The target was a putative hypoxanthine phosphoribosyltransferase.

Target sequence: MEDIELYGRVFAPYITYREIDAAIQRMAEEIRVDMEGKDPLYVVIMNGAFMFASELLSYIGTEHEVAFARYSSYQGTQSTFSLKEVMPVSAPLKGRHVVILEDLIDSGYTMQNVKALYLDEGAVEVRIAAMLTKPKALMCDIKADYVGLEIDNDFIVGHGLDYDDRGRMLRDIYKLKE

Starting binder sequence: SDRFTPRERKLLEVVAKIVKIARRNRDTYRKYPEARQFFARLIRKRFKNPRILRIALRRLREVAEER

All structures and outcomes described here were predicted by computation at the binding interface, not measured.

The L42→P variant's predicted affinity sank far below that of the starting design, which served as the baseline. In the binder's second helix, L42 had rested against the target's L57, S58 and T62; with proline, the complex could not be modelled reliably. Proline lacks a backbone amide hydrogen and bends helices, so it may have distorted this binding helix while also removing a hydrophobic contact.

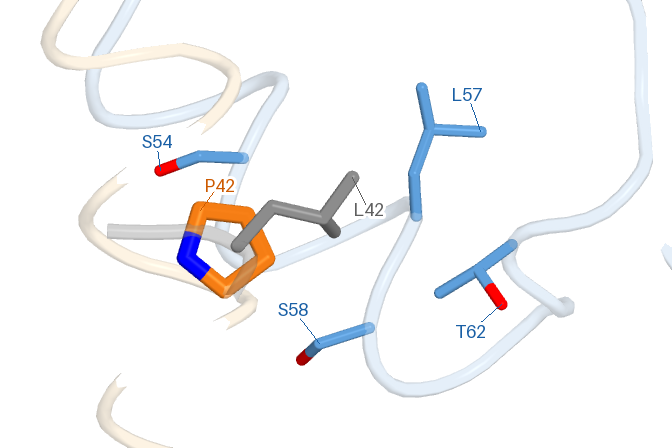
L42→P, laid onto the earlier pose near target S54, L57, S58 and T62, with the old side chain gray, the new one orange and target residues blue. Here and below, any dashes link polar atoms that lie close in one sampled model; the description keeps to bonds found in a majority of the models.

Per the model, binding after Y29→F moved neither up nor down. Neither ring at this position in the first helix made lasting contact with the target, which probably explains why the hydroxyl was dispensable. Elsewhere, binder K45 gained a contact with target E55, but the baseline stood.

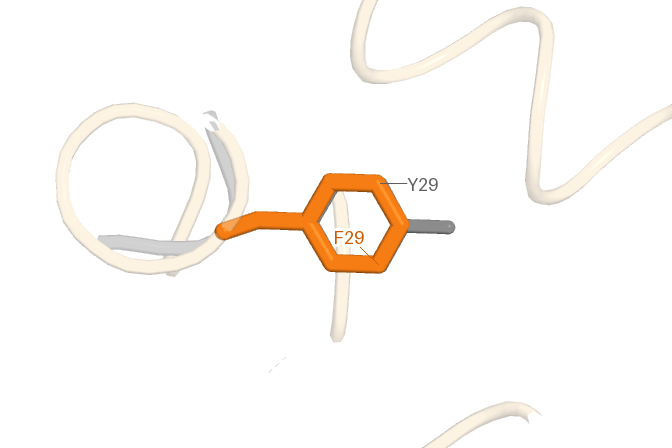
Y29→F, with no target residue near enough to draw.

With E34→R/L42→Y, much of the predicted affinity was lost. In the second helix, E34 had lain against target N47 and F50 and formed a salt bridge with R168. The variant had no dependable binding pose. Arginine could have been repelled by R168, and tyrosine could have crowded the space leucine filled beside target L57, but the pair did not separate these possibilities.

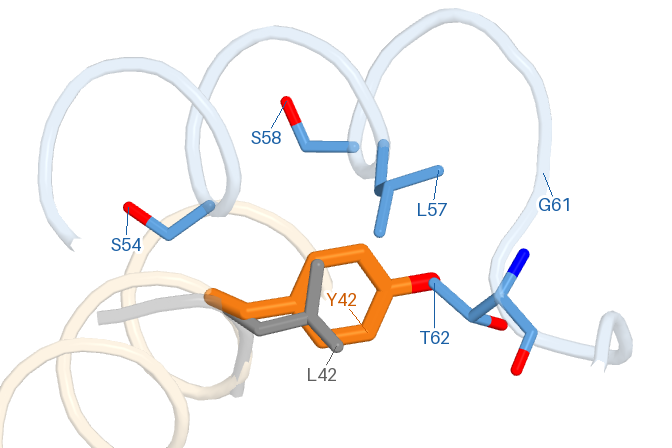
L42→Y, laid onto the earlier pose near target S54, L57, S58, G61 and T62.

The F39→L variant's computed affinity fell far below the baseline. F39, in the second helix, had packed against target F68, and without it the model found no convincing arrangement of the two proteins. Leucine is also hydrophobic, so the size or flat face of the ring seemed to matter, whether for meeting F68 or for supporting the binder's own fold.

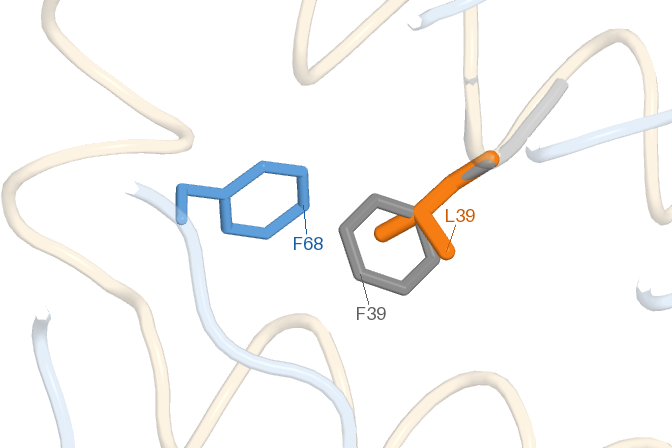
F39→L beside target F68.

Modelled binding after P6→E/N25→Y held about level. Position 6, in the first helix, stayed clear of the target. Farther along that helix, N25 had touched target F68 and hydrogen-bonded to S90 and the backbone of V66. Tyrosine kept none of these interactions, and the binder adopted a different pose, so the tie said little about N25's value in the original one. Neither edit was kept.

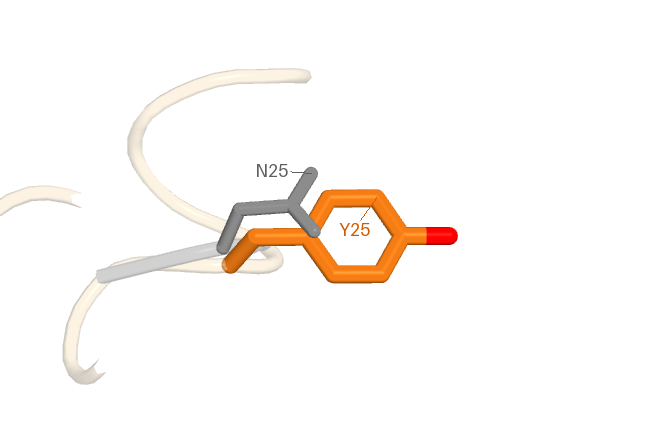
N25→Y, with the old binder laid onto the new pose and no target residue near enough to draw.

As a result of K45→R, predicted affinity was gained. In the second helix, lysine had formed a salt bridge with target D21, leaned on S58 and Y59, and hydrogen-bonded to Y59. Arginine kept the salt bridge and the Y59 bond, added hydrogen bonds to target Y17 and S58, and packed against E55 and S58. Its guanidinium group donates hydrogen bonds in several directions, which plausibly suited this polar patch. The variant became the baseline.

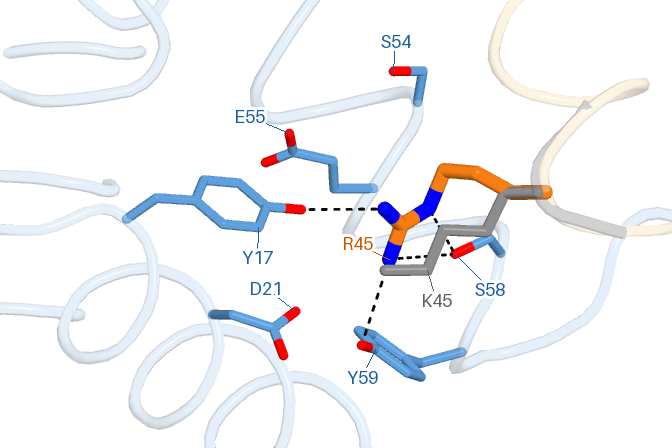
K45→R among target Y17, D21, S54, E55, S58 and Y59.

The T28→A/Q37→L variant's expected affinity rose above the baseline. In the first helix, alanine kept threonine's contacts with target F68 and M87. In the second, glutamine had touched target F50, whereas leucine reached M169 as well, and binder A35 now met target F68. Both edits removed polar groups from beside hydrophobic residues, and both residues favor helices, so either could have helped. They were carried forward together.

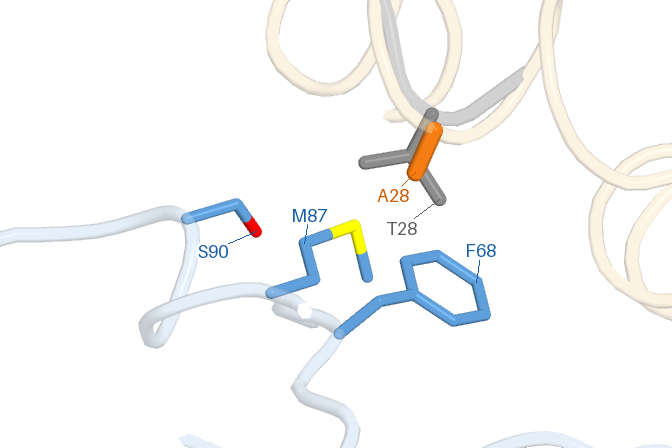
T28→A near target F68, M87 and S90.

Per the model, binding after A35→V moved upward. Alanine at this position in the second helix had touched only target F68; valine reached M46 too, although binder A28 lost its own contact with F68. The added methyl groups appeared to fill out the hydrophobic packing there. V35 joined the baseline.

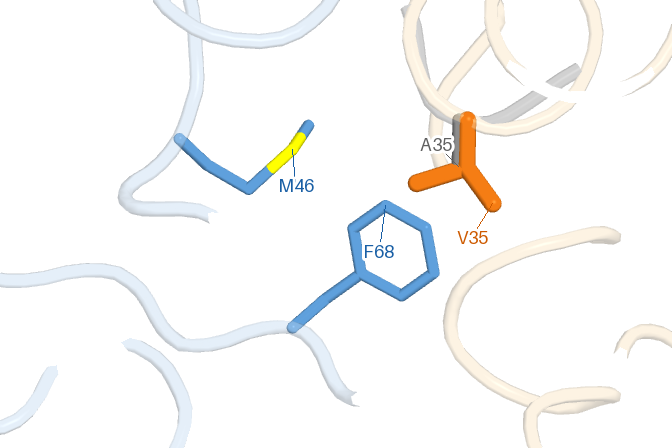
A35→V beside target M46 and F68.

Through R46→T, predicted affinity was neither gained nor lost. In the second helix, arginine had rested on target T62, with which the shorter threonine kept no regular contact. Binder V14 also parted from target E63, Y32 from target R70, and E34 from its salt bridge with target R168. The contacts did not explain why these losses were tolerated. The baseline kept R46.

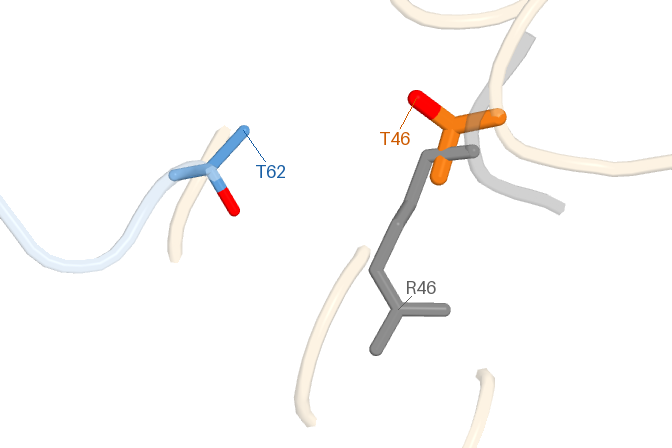
R46→T near target T62.

The I21→K/Y32→F variant's modelled affinity stayed about level with the baseline. In the first helix, I21 had packed against target E63 and V66; lysine retained V66 and hydrogen-bonded to the backbone of T62 and H64. In the following loop, phenylalanine kept tyrosine's contacts with target R70 and M87 but lost M46. Binder E34 picked up target M46 and F39 reached V66, while V14 and R46 lost their partners. Gains and losses may have cancelled, and neither edit was adopted.

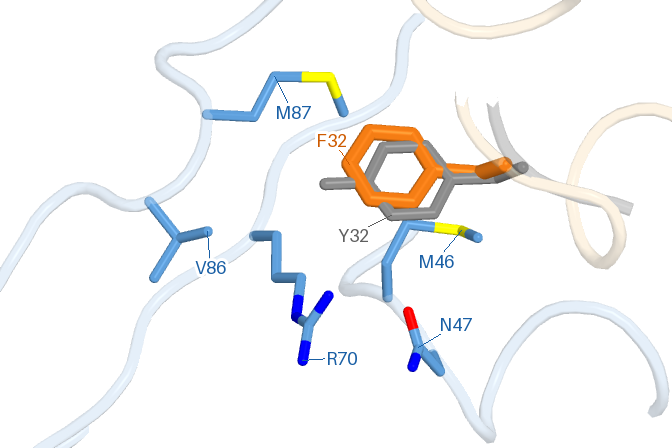
Y32→F near target M46, N47, R70, V86 and M87.

Computed binding after R46→S moved downward. Like threonine, serine failed to hold target T62, and binder V14 again left target E63. Since threonine had been tolerated with those same losses, the contacts could not account for the decline. Threonine's extra methyl group might have preserved some local packing that serine could not. The edit was dropped.

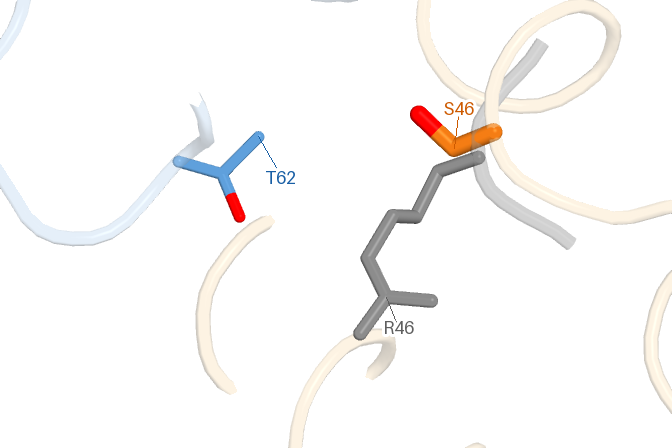
R46→S near target T62.

As a result of V14→I/Y32→D, predicted affinity was sharply reduced. In the first helix, V14 had packed against target E63, whereas isoleucine only grazed T62. Aspartate at 32 formed a salt bridge with target R70 but gave up the ring's packing against M46, R70 and M87. Binder E34 gained target M46 and a hydrogen bond to the G48 backbone, and L37 lost M169. A charge beside two methionines was plausibly a poor substitute for a ring, although V14→I could have shared the blame. The baseline was unchanged.

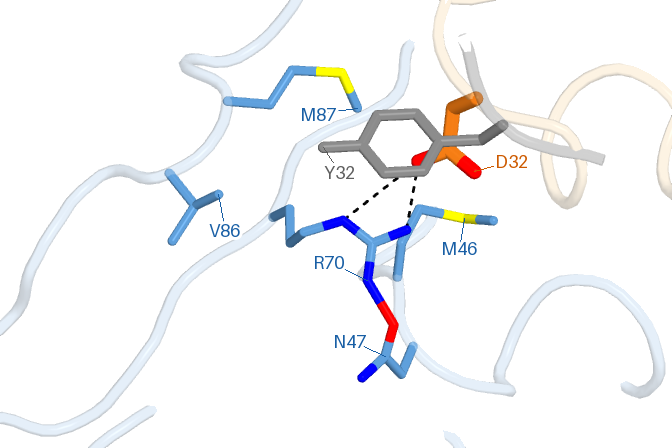
Y32→D near target M46, N47, R70, V86 and M87.

The K17→R/R41→L variant's expected affinity roughly matched the baseline. In the first helix, K17 had lain against target E63, while arginine merely brushed T62 and E63. In the second, leucine preserved R41's packing on target F50 and M51 but lacked its hydrogen bond to S54 and salt bridge with E55. Binder V14 and R46 also lost contact. The nonpolar stem of R41 may therefore have mattered more than its charged tip, though the pairing left this uncertain. Neither edit was retained.

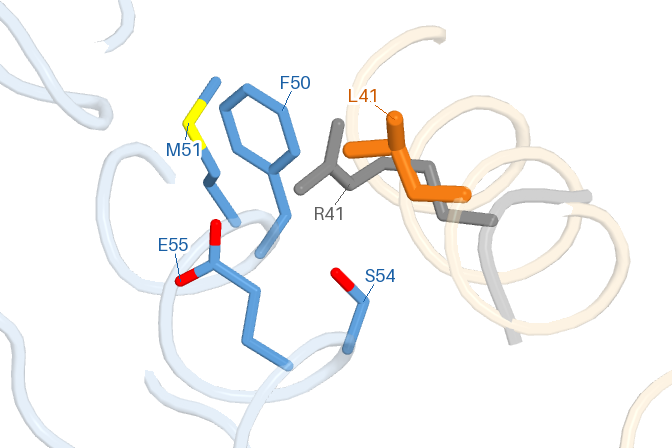
R41→L among target F50, M51, S54 and E55.

Per the model, binding after I43→A shifted little. Although position 43 lay in the second helix among interface residues, neither side chain engaged the target consistently, so trimming it probably cost the interface nothing. I43 stayed.

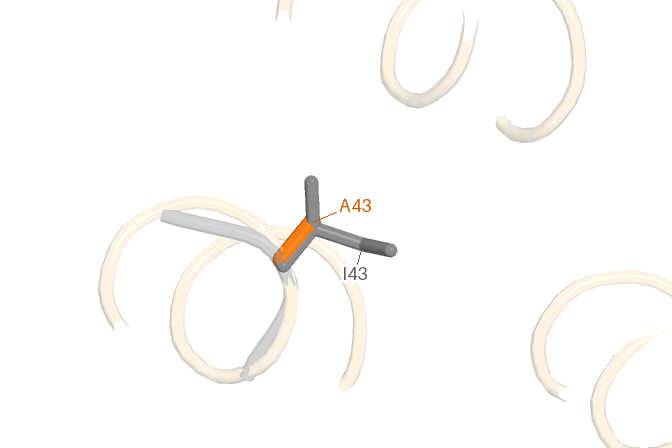
I43→A, with no target residue close enough to show.

With R59→L, computed affinity was neither gained nor lost. This binder position, in the third helix, had no persistent partner on the target before or after, which likely made its charge unimportant to binding. The edit was not kept.

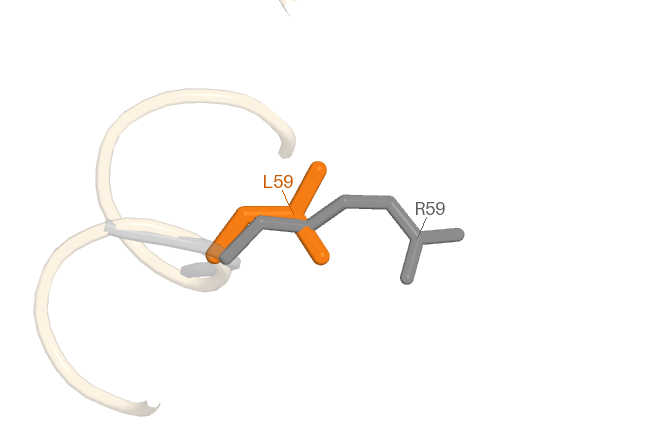
R59→L, with no target residue within drawing range.

The E34→D variant's predicted affinity dropped far below the baseline. Glutamate had formed a salt bridge with target R168, despite lying near the like-charged D165. Aspartate, one methylene shorter, still touched target N47 and F50 and added M46, but lost the bridge, while binder L37 lost target M169. Reach toward R168 probably mattered, yet the bridge had also vanished in R46→T without penalty. Drawing the charge closer to hydrophobic residues, or aspartate's weaker preference for helices, may have added to the cost. E34 was retained.

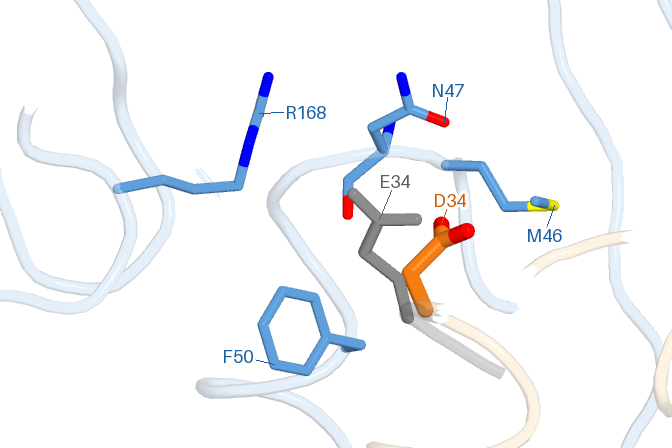
E34→D near target M46, N47, F50 and R168.

Modelled binding after D2→E moved neither up nor down. Both acids, in the loop at the binder's N-terminus, remained out of steady contact with the target, so the extra length apparently offered nothing. Binder V14 slipped off target E63, and the baseline stood.

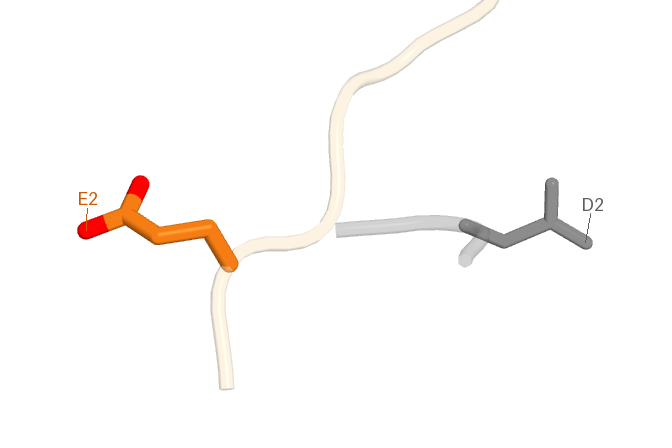
D2→E, with the old binder laid onto the new pose and no target residue near enough to draw.

The best design overall carried T28→A/A35→V/Q37→L/K45→R. It was predicted to bind far better than the starting design, with a confidently modelled interface.

Final binder sequence: SDRFTPRERKLLEVVAKIVKIARRNRDAYRKYPEVRLFFARLIRRRFKNPRILRIALRRLREVAEER

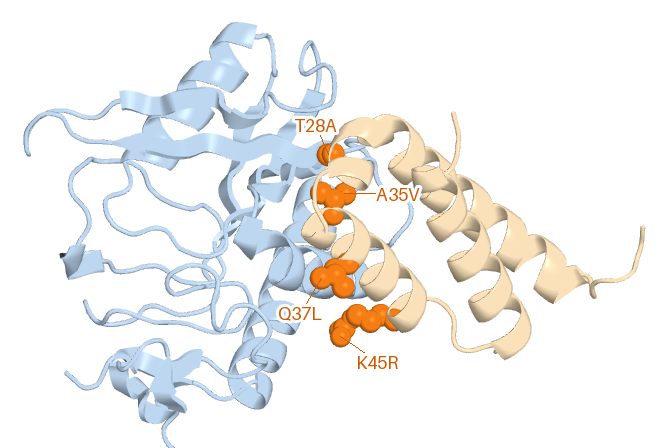
The whole final complex, with the target pale blue, the binder pale orange and the side chains that differ from the start as orange spheres.

Against this target, the predictions favored a hydrophobic face on the binder's second helix, bordered by long polar side chains. At its center, F38, which was never varied, lay against target F50, A53, S54, L57, V66 and F68. Around it, the model preferred valine at 35 for target M46 and F68, an aromatic ring at 39 for F68, and leucine at 42 for L57. Leucine at 37 and alanine at 28 were favored as a pair, and a ring at 32 seemed to suit target R70 and M87.

At the borders, the predictions favored glutamate at 34 toward target R168 and arginine at 45, whose hydrogen bonds to target S58 and Y59 persisted in the final design. From the first helix, R24 paired with target E65, and N25 bonded to S90 and the V66 backbone. The single edits to avoid were proline at 42, leucine at 39, aspartate at 34 and, less severely, serine at 46; the pairs E34→R/L42→Y and V14→I/Y32→D were also strongly disfavored. Edits at the noncontacting binder positions 2, 29, 43 and 59 left predicted binding about where it was.